# Mutating a nanobody against a Prevotella DUF3836 protein

## The starting design

The target is a DUF3836 domain-containing protein from Prevotella, possibly a single domain of it.

Target sequence: MKKFVFATLMCVAAMSAKAQVLTSETVNNVYEAVSNKADGDYYYNAERKGKDITTMYVYQKATNSKGDITLKPYLKYEYDYALDGTLKNRVAYRWNDSHSDWECTARYDYTLTDNNYFAEFSRYNQKANRFDLPLDRMVYTLKDSINHVICYHRDRPSASFQLVSETAVKEPFVLLAKK

Starting nanobody (VHH), 126 residues: QVQLVESGGGSVQAGGSLRLSCAASGNTSIIGTMGWFRQAPGKEREGVAALSTGSGSTYYADSVKGRFTVSLDNAKNTVYLQMNSLKPEDTALYYCAAIDPLLLLLSLSTESYDYWGQGTQVTVSA

Here is the predicted structure of the unmutated complex.
């Protein structure tokens, strides 16, 4: 009974605008979820500044001919946060075996306005050494008790976005399910 | 940790149907989007369909709209691709893939997906 009241108070306090957007805490929760049970094909490691994860590394596990477990670099993510702890962007890298170095591949940008939360995907242009304009755009809209998810796509940075999906979800949108 | 295993591939005549399955195991709570991709001989891997596990949103390539349906069985942690009215040009190795929930994306771009299955062959004869 007291536990129920306490959980209700925490939900009310967490109902501030940050409950439905990605934050440093969201990134920490994902890392804890993947790193605590390293019984699969991947191993995870992180670098931090204070409590905030700034870089997450993903390694593939492999077994050599002697039966030893080895770790091969696979993916790397760099995170940038606003002063209020909201996630501004995530830069993705993939390991390039030929160069023994990380190769930038993509950037994910997150923007919160009054009623909309935007998530955008951009490819890294290796020749230009910069990110292209976004190719995918997700719009998360909160209106009353109904969440709307609208997905846009374009084939090239110079093209107009086309609507490719629209879904109305009655339940509050939870960005990461907790266990 | 996430592990993805495809099944249900095979050979079928044009106009036929197949249902592919992608069983996800391990820590499936970190899966935000599941996608189906295909690679025909001599071609690059292309997106076919995607589904958000949170919102239920779906996104289909133009070449498969109206013929293919992606769906999720949460109880079995399995994503399905129902392929109807199959054509010889649907012949390919089909992969399932996953994106973590931090991306908040519904995408058919291969570079958006972090975790991949081994693939299952679909062959459609004329």
């Amino acid at each position: 009974m007291k536990k129920f009241v306490f959980a209700t108070l925490m939900c009310v306090a967490a109902m501030s605008a940050k409950a439905q957007v990605l934050t440093s805490e969201t990134v920490n929760n994902v890392y804890e979820a993947v790193s605590n049970k390293a019984d699969g094909d991947y191993y995870y490691n992180a670098e931090r500044k204070g409590k905030d994860i700034t870089t997450m590394y993903v390694y593939q596990k492999a077994t050599n001919s002697k039966g030893d477990i080895t770790l091969k670099p696979y993916l790397k993510y760099e995170y940038d946060y606003a002063l209020d702890g909201t996630l501004k962007n995530r830069v993705a890298y993939r390991w390039n075996d030929s160069h023994s170095d990380w190769e930038c591949t993509a950037r994910y940008d997150y923007t919160l306005t009054d009623n909309n939360y935007f998530a955008e995907f951009s490819r890294y242009n290796q020749k230009a050494n910069r990110f292209d304009l976004p190719l995918d755009r997700m719009v998360y809209t909160l209106k009353d008790s109904i969440n709307h998810v609208i997905c846009y796509h374009r084939d090239r940075p110079s093209a107009s976005f086309q609507l490719v999906s629209e879904t109305a979800v009655k339940e509050p949108f939870v960005l990461l399910a907790k266990k | 940790q996430v592990q993805l295993v495809e099944s249900g591939g095979g050979s079928v005549q044009a106009g036929g149907s197949l249902r592919l399955s992608c069983a996800a195991s391990g820590n499936t709570s970190i899966i935000g989007t599941m996608g189906w991709f295909r690679q025909a001989p001599g071609k690059e891997r292309e997106g076919v369909a995607a589904l958000s596990t949170g919102s239920g949103s779906t996104y289909y390539a133009d070449s498969v709209k109206g013929r293919f349906t992606v769906s999720l069985d949460n109880a079995k942690n399995t994503v399905y691709l129902q392929m109807n009215s199959l054509k010889p040009e649907d012949t390919a190795l089909y992969y399932c893939a996953a994106i973590d929930p931090l991306l908040l994306l519904l995408s058919l771009s291969t570079e958006s997906y972090d975790y991949w299955g081994q693939g299952t062959q679909v062959t459609v004869s004329a």

Numbering is sequential along each chain, not by an antibody scheme. The nanobody's CDR3 lays Leu102 through Leu106 across the target's strands and an adjoining helix, flanked by salt bridges from Asp100 to target Arg90 and from Glu111 to target Arg123. CDR2 meets the strand around target Ser165, and CDR1 touches target Val34.

All structures, and all verdicts on whether binding rises, falls or holds, come from computation rather than measurement. Each mutant is compared with the template, the best design so far.

## S55E

Q: What does S55E do in CDR2?

A: Predicted affinity falls sharply. The binder's Ser55 only grazes target Val149, Thr167 and Val169, and with glutamate no reliable pose emerges. A longer, charged side chain may be hard to accommodate beside these valines.

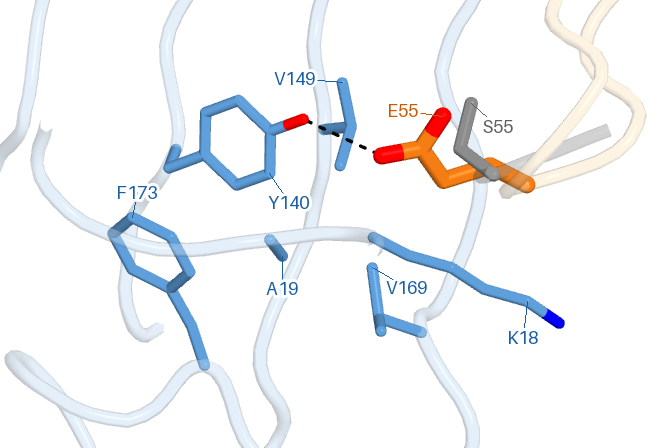
S55E near target Val149, Val169 and Phe173, with the old side chain gray, the new one orange and target residues blue. In every panel, a dashed line is a polar contact in that particular model; a bond that most other predictions lack is treated as absent in the text.

## Y113R

Q: How does Y113R in CDR3 fare?

A: It is expected to hurt badly. The binder's Tyr113 has just a glancing contact with target Arg94, yet the mutant cannot be placed confidently. Repulsion between the arginines is possible, but so faint a contact explains little.

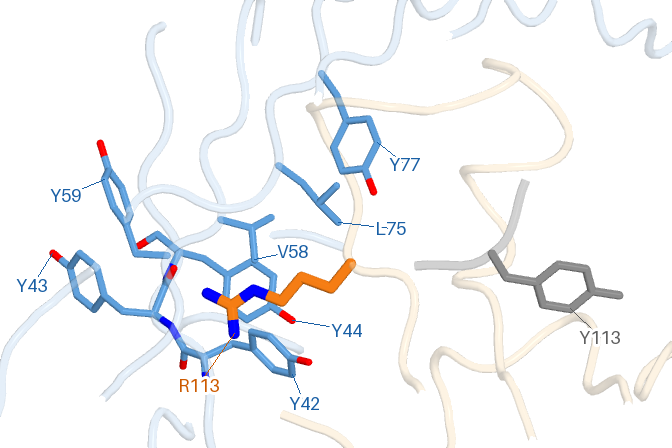
Y113R laid onto the template's pose, near target Tyr44, Leu75 and Tyr77.

## L106M

Q: What follows when L106M exchanges one hydrophobic side chain for another?

A: Computed binding goes far down. The binder's Leu106 rests against target Met138 and Cys151, while methionine leaves the pose uncertain. This patch may need leucine's branched shape as well as its hydrophobicity.

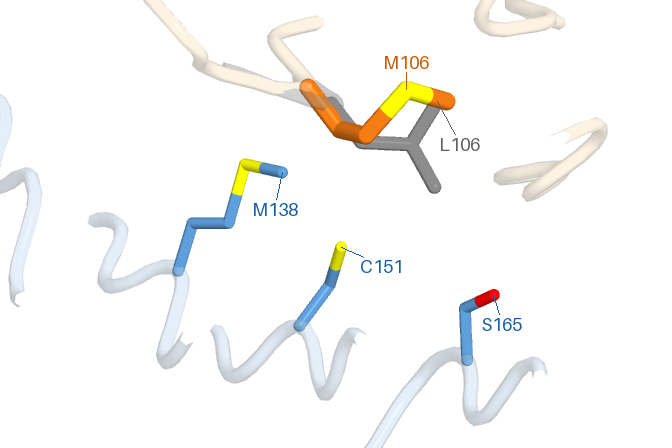
L106M with target Met138, Cys151 and Ser165.

## E111Q

Q: What happens when E111Q removes a charge?

A: Predicted affinity is about unchanged, and the template stays. The binder's Glu111 packs against target Phe121 and Arg123 and pairs with the arginine's charge. Glutamine keeps a hydrogen bond and packing with Arg123, which may be compensation enough. Elsewhere, binder Gln1 gains contact with target Tyr44, and binder Ser107 loses its hydrogen bond to target Asp136.

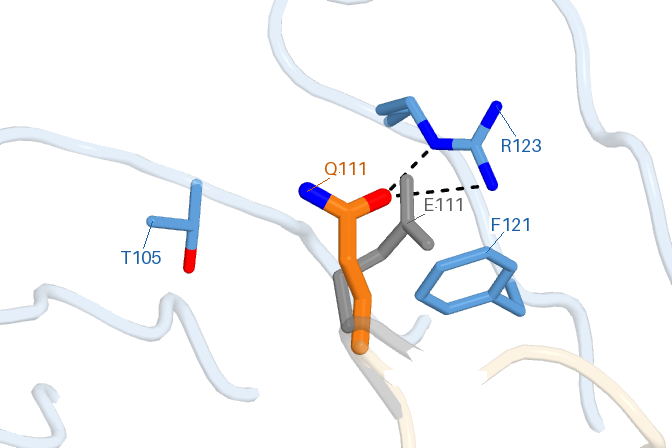
E111Q with target Thr105, Phe121 and Arg123.

## D100P

Q: What is the effect of D100P?

A: The mutant is much less likely to bind, by the model. The binder's Asp100 forms a salt bridge with target Arg90, and the proline version finds no convincing pose. Proline both removes the charge and constrains the backbone, so either could be responsible.

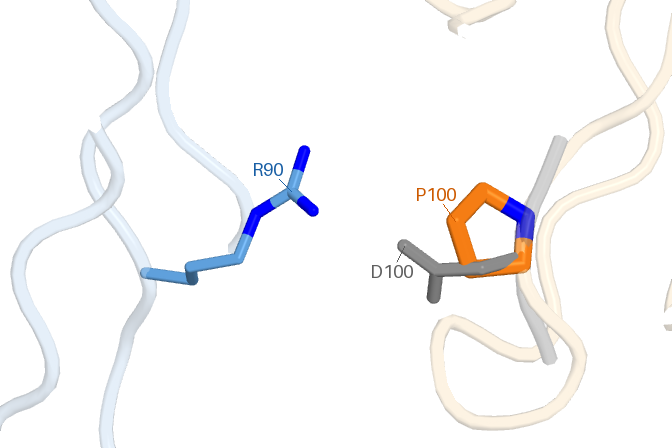
D100P beside target Arg90.

## I30T+E111S+Y113R

Q: How do I30T, E111S and Y113R behave together?

A: The mutant is predicted to bind far more weakly, with no dependable pose. The mutations alter the binder's Ile30, which lies against target Val34, its Glu111, which pairs with target Arg123, and its Tyr113. Y113R is very damaging alone, so little can be inferred about the other two.

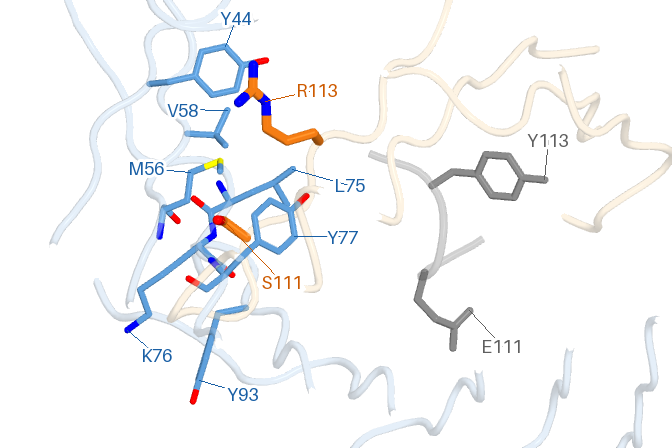
E111S and Y113R laid onto the template's pose, near target Tyr44, Leu75 and Tyr77.

## L102G

Q: What comes of L102G?

A: Computed binding drops steeply, and the pose becomes uncertain. The binder's Leu102 nestles against Thr26, Val27 and Val30 of a target helix, while its backbone hydrogen-bonds to target Tyr110. Glycine offers no side chain for that packing and probably loosens the loop too.

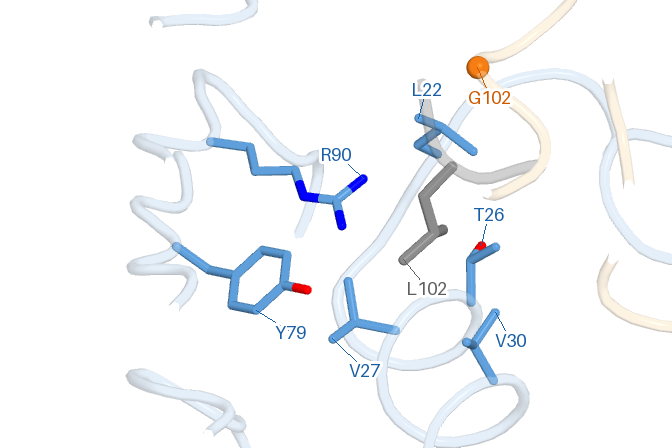
L102G laid onto the template's pose, with target Thr26, Val27 and Val30.

## Y59S

Q: What does Y59S do to the CDR2 contact?

A: It is expected to hurt greatly. The binder's Tyr59 lies against target His153 and Val164, and the serine mutant has no trustworthy placement. Serine retains a hydroxyl, but presumably lacks the reach and broad surface that the ring supplies.

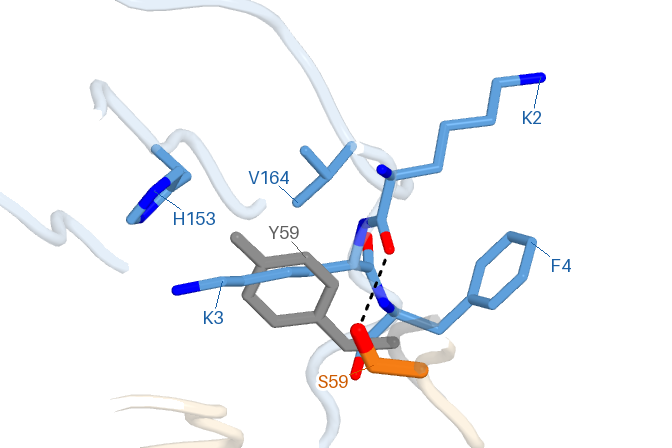
Y59S with target His153 and Val164.

## S107T

Q: What happens when S107T adds a methyl group?

A: Predicted affinity rises, and this mutant becomes the template. Like serine, the binder's Thr107 hydrogen-bonds to target Asp136. The pose shifts, and binder Ser112 gains a hydrogen bond to target Tyr108. Threonine's branching may steady the loop while preserving the hydroxyl that suits the aspartate.

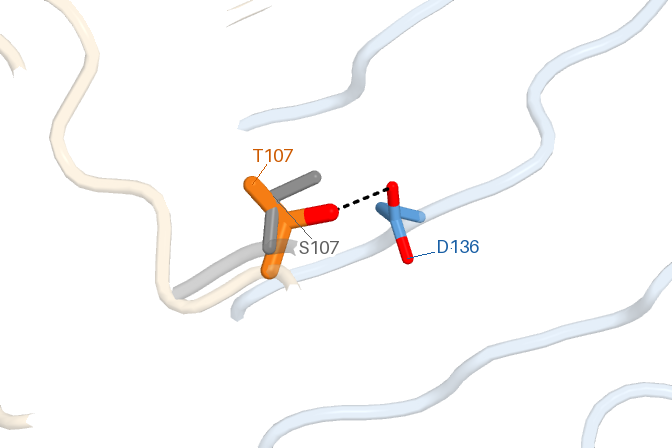
S107T beside target Asp136.

## S29F+G54M+L105F

Q: What results from combining S29F, G54M and L105F?

A: Computed binding goes down heavily, and no pose is credible. In the template, the binder's Ser29 brushes target Ala33, its Gly54 has no consistent partner, and its Leu105 sits against target Tyr108, Ala119 and Phe121. All three mutations add bulk, but this mutant cannot show which matters.

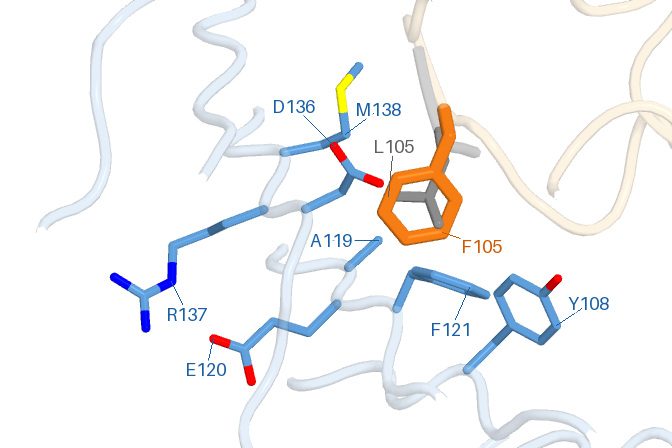
L105F in the triple mutant, with target Tyr108, Ala119 and Phe121.

## L105F

Q: How does L105F fare alone?

A: It is predicted to bind much more weakly, again without a reliable pose. In this template, phenylalanine apparently cannot take over the place of binder Leu105 among target Tyr108, Ala119 and Phe121. This mutation could by itself account for the preceding result.

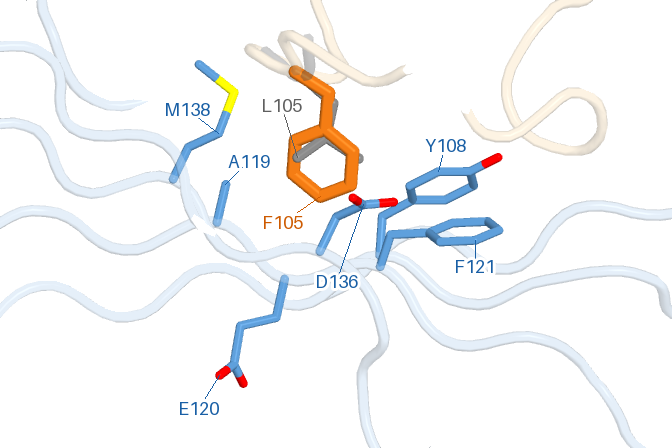
L105F with target Tyr108, Ala119, Phe121 and Met138.

## S112A

Q: What happens when S112A removes a hydroxyl?

A: Computed binding holds about level, so the template is kept. The binder's Ser112 hydrogen-bonds to target Tyr108, whereas alanine leans on target Phe121 in a shifted pose. The nonpolar contact may offset the polar one, suggesting that the hydroxyl is dispensable.

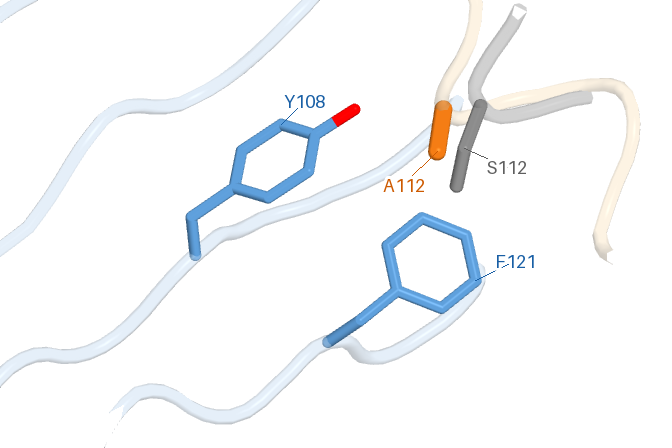
S112A with target Tyr108 and Phe121.

## L103A+S109Y+S112A

Q: What do L103A, S109Y and S112A do jointly?

A: The mutant is more likely to bind, by the model, and becomes the template. The binder's Ser109 only skims the surface, but tyrosine spreads over target Phe121, Arg123, Leu135, Asp136 and His153. Binder Ala103 keeps leucine's contact with target Tyr108 but gives up target Arg90, and binder Ala112 again meets target Phe121.

Elsewhere in the binder, Tyr59 gains a hydrogen bond to target His153, Gln1 reaches target Lys37, and Glu111 leaves target Phe121. The new ring is a plausible contributor, since tyrosine suits mixed polar and nonpolar surfaces, but neither S109Y nor L103A is tested alone.

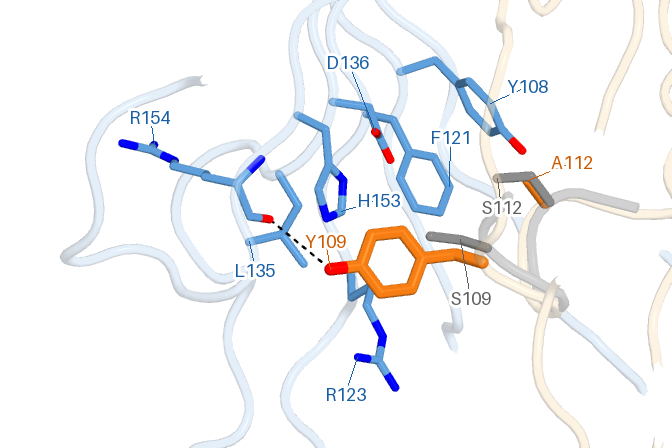
S109Y and S112A with target Tyr108, Phe121, Arg123, Leu135 and His153.

## L105F with Ala103, Tyr109 and Ala112

Q: What does L105F do in this template?

A: Here it is expected to help, and it is carried forward. The binder's Leu105 now contacts target Tyr108 and Phe121, and phenylalanine reaches target Ala119 as well. Binder Thr107 adds packing against target Asp136, and binder Gln1 trades target Lys37 for a hydrogen bond to the backbone of target Asp41. Binder Ala103 and Leu104 lose their packing against target Tyr108 and Tyr110, respectively.

The same mutation thus gives opposite results in two templates. Perhaps the smaller Ala103 makes room for the ring, though any of the intervening mutations could be involved.

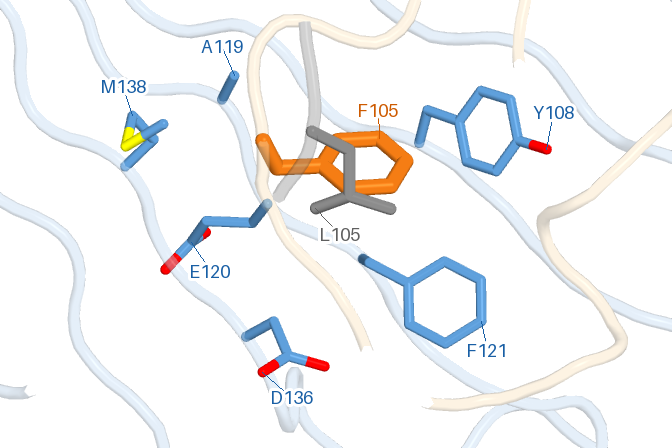
L105F in the updated template, with target Tyr108, Ala119 and Phe121.

## G54M

Q: What does G54M do alone?

A: Predicted affinity stays much the same, and the mutation is not retained. The binder's Gly54 hardly reaches target Phe173, while methionine settles against it. Binder Gln1 loses its hydrogen bond to target Asp41. Phe173 lies in a loop, where extra packing may be worth little.

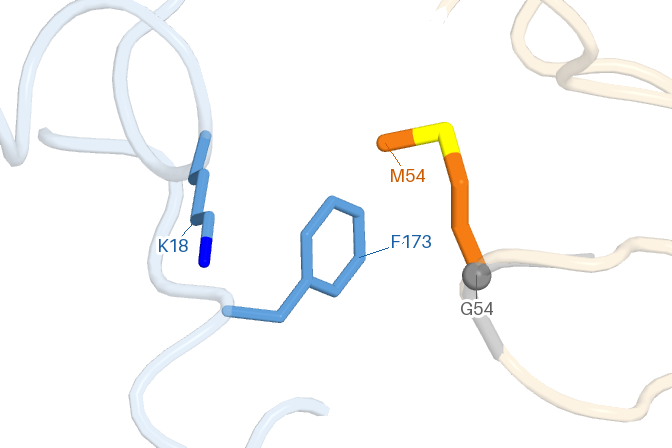
G54M with target Lys18 and Phe173.

## L106K+A112M+Y115W

Q: What is the combined effect of L106K, A112M and Y115W?

A: Predicted affinity falls a long way, and the pose is unresolved. Lysine brings charge to where binder Leu106 meets target Met138 and Cys151. Methionine enlarges binder Ala112, which lies against target Phe121. Tryptophan replaces binder Tyr115, which rests on target Tyr42 and hydrogen-bonds to target Tyr44. L106K is suspect given the L106M result, but blame cannot be assigned.

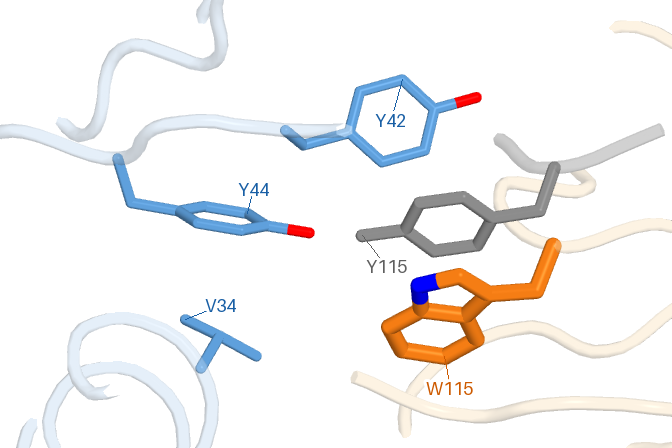
Y115W with target Val34, Tyr42 and Tyr44.

## The resulting design

The best design is L103A+L105F+S107T+S109Y+S112A. It is predicted to bind far more tightly than the starting nanobody, with a confidently modelled interface.

Final sequence: QVQLVESGGGSVQAGGSLRLSCAASGNTSIIGTMGWFRQAPGKEREGVAALSTGSGSTYYADSVKGRFTVSLDNAKNTVYLQMNSLKPEDTALYYCAAIDPLALFLTLYTEAYDYWGQGTQVTVSA

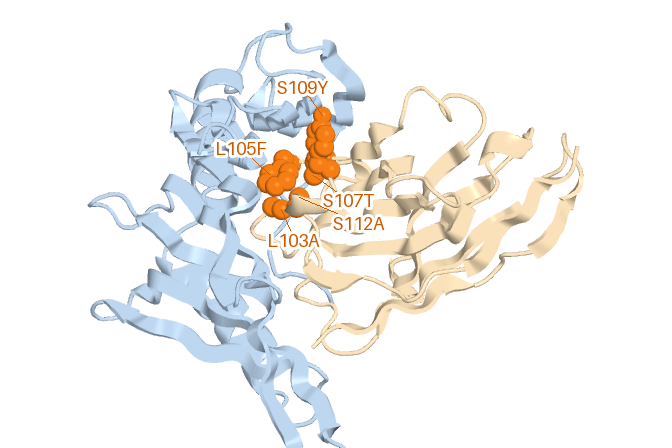
The whole final complex, with the target pale blue, the binder pale orange and the mutated side chains as orange spheres.

## What this target wants

The predictions favor a hydrophobic CDR3 core: binder Leu102 against target Leu22, Val30 and Tyr79, binder Leu104 against target Leu22 and Tyr140, and binder Leu106 against target Met138 and Cys151. Binder Phe105 suits the patch at target Tyr108, Ala119 and Phe121, but is favored only in the template carrying Ala103, Tyr109 and Ala112.

Around this core, they favor acidic Asp100 facing target Arg90, the hydroxyl of Thr107 facing target Asp136, and aromatic Tyr59 and Tyr109 near target His153. Binder position 111 accepts glutamate or glutamine, 112 serine or alanine, and 54 glycine or methionine.

The predictions argue against stripping down the binder's Leu102 or Tyr59, putting proline at 100, exchanging Leu106 even for methionine, or introducing glutamate at 55 or arginine at 113. Light contact does not make a position free to change, and a mutation's predicted value can reverse when its neighbors change.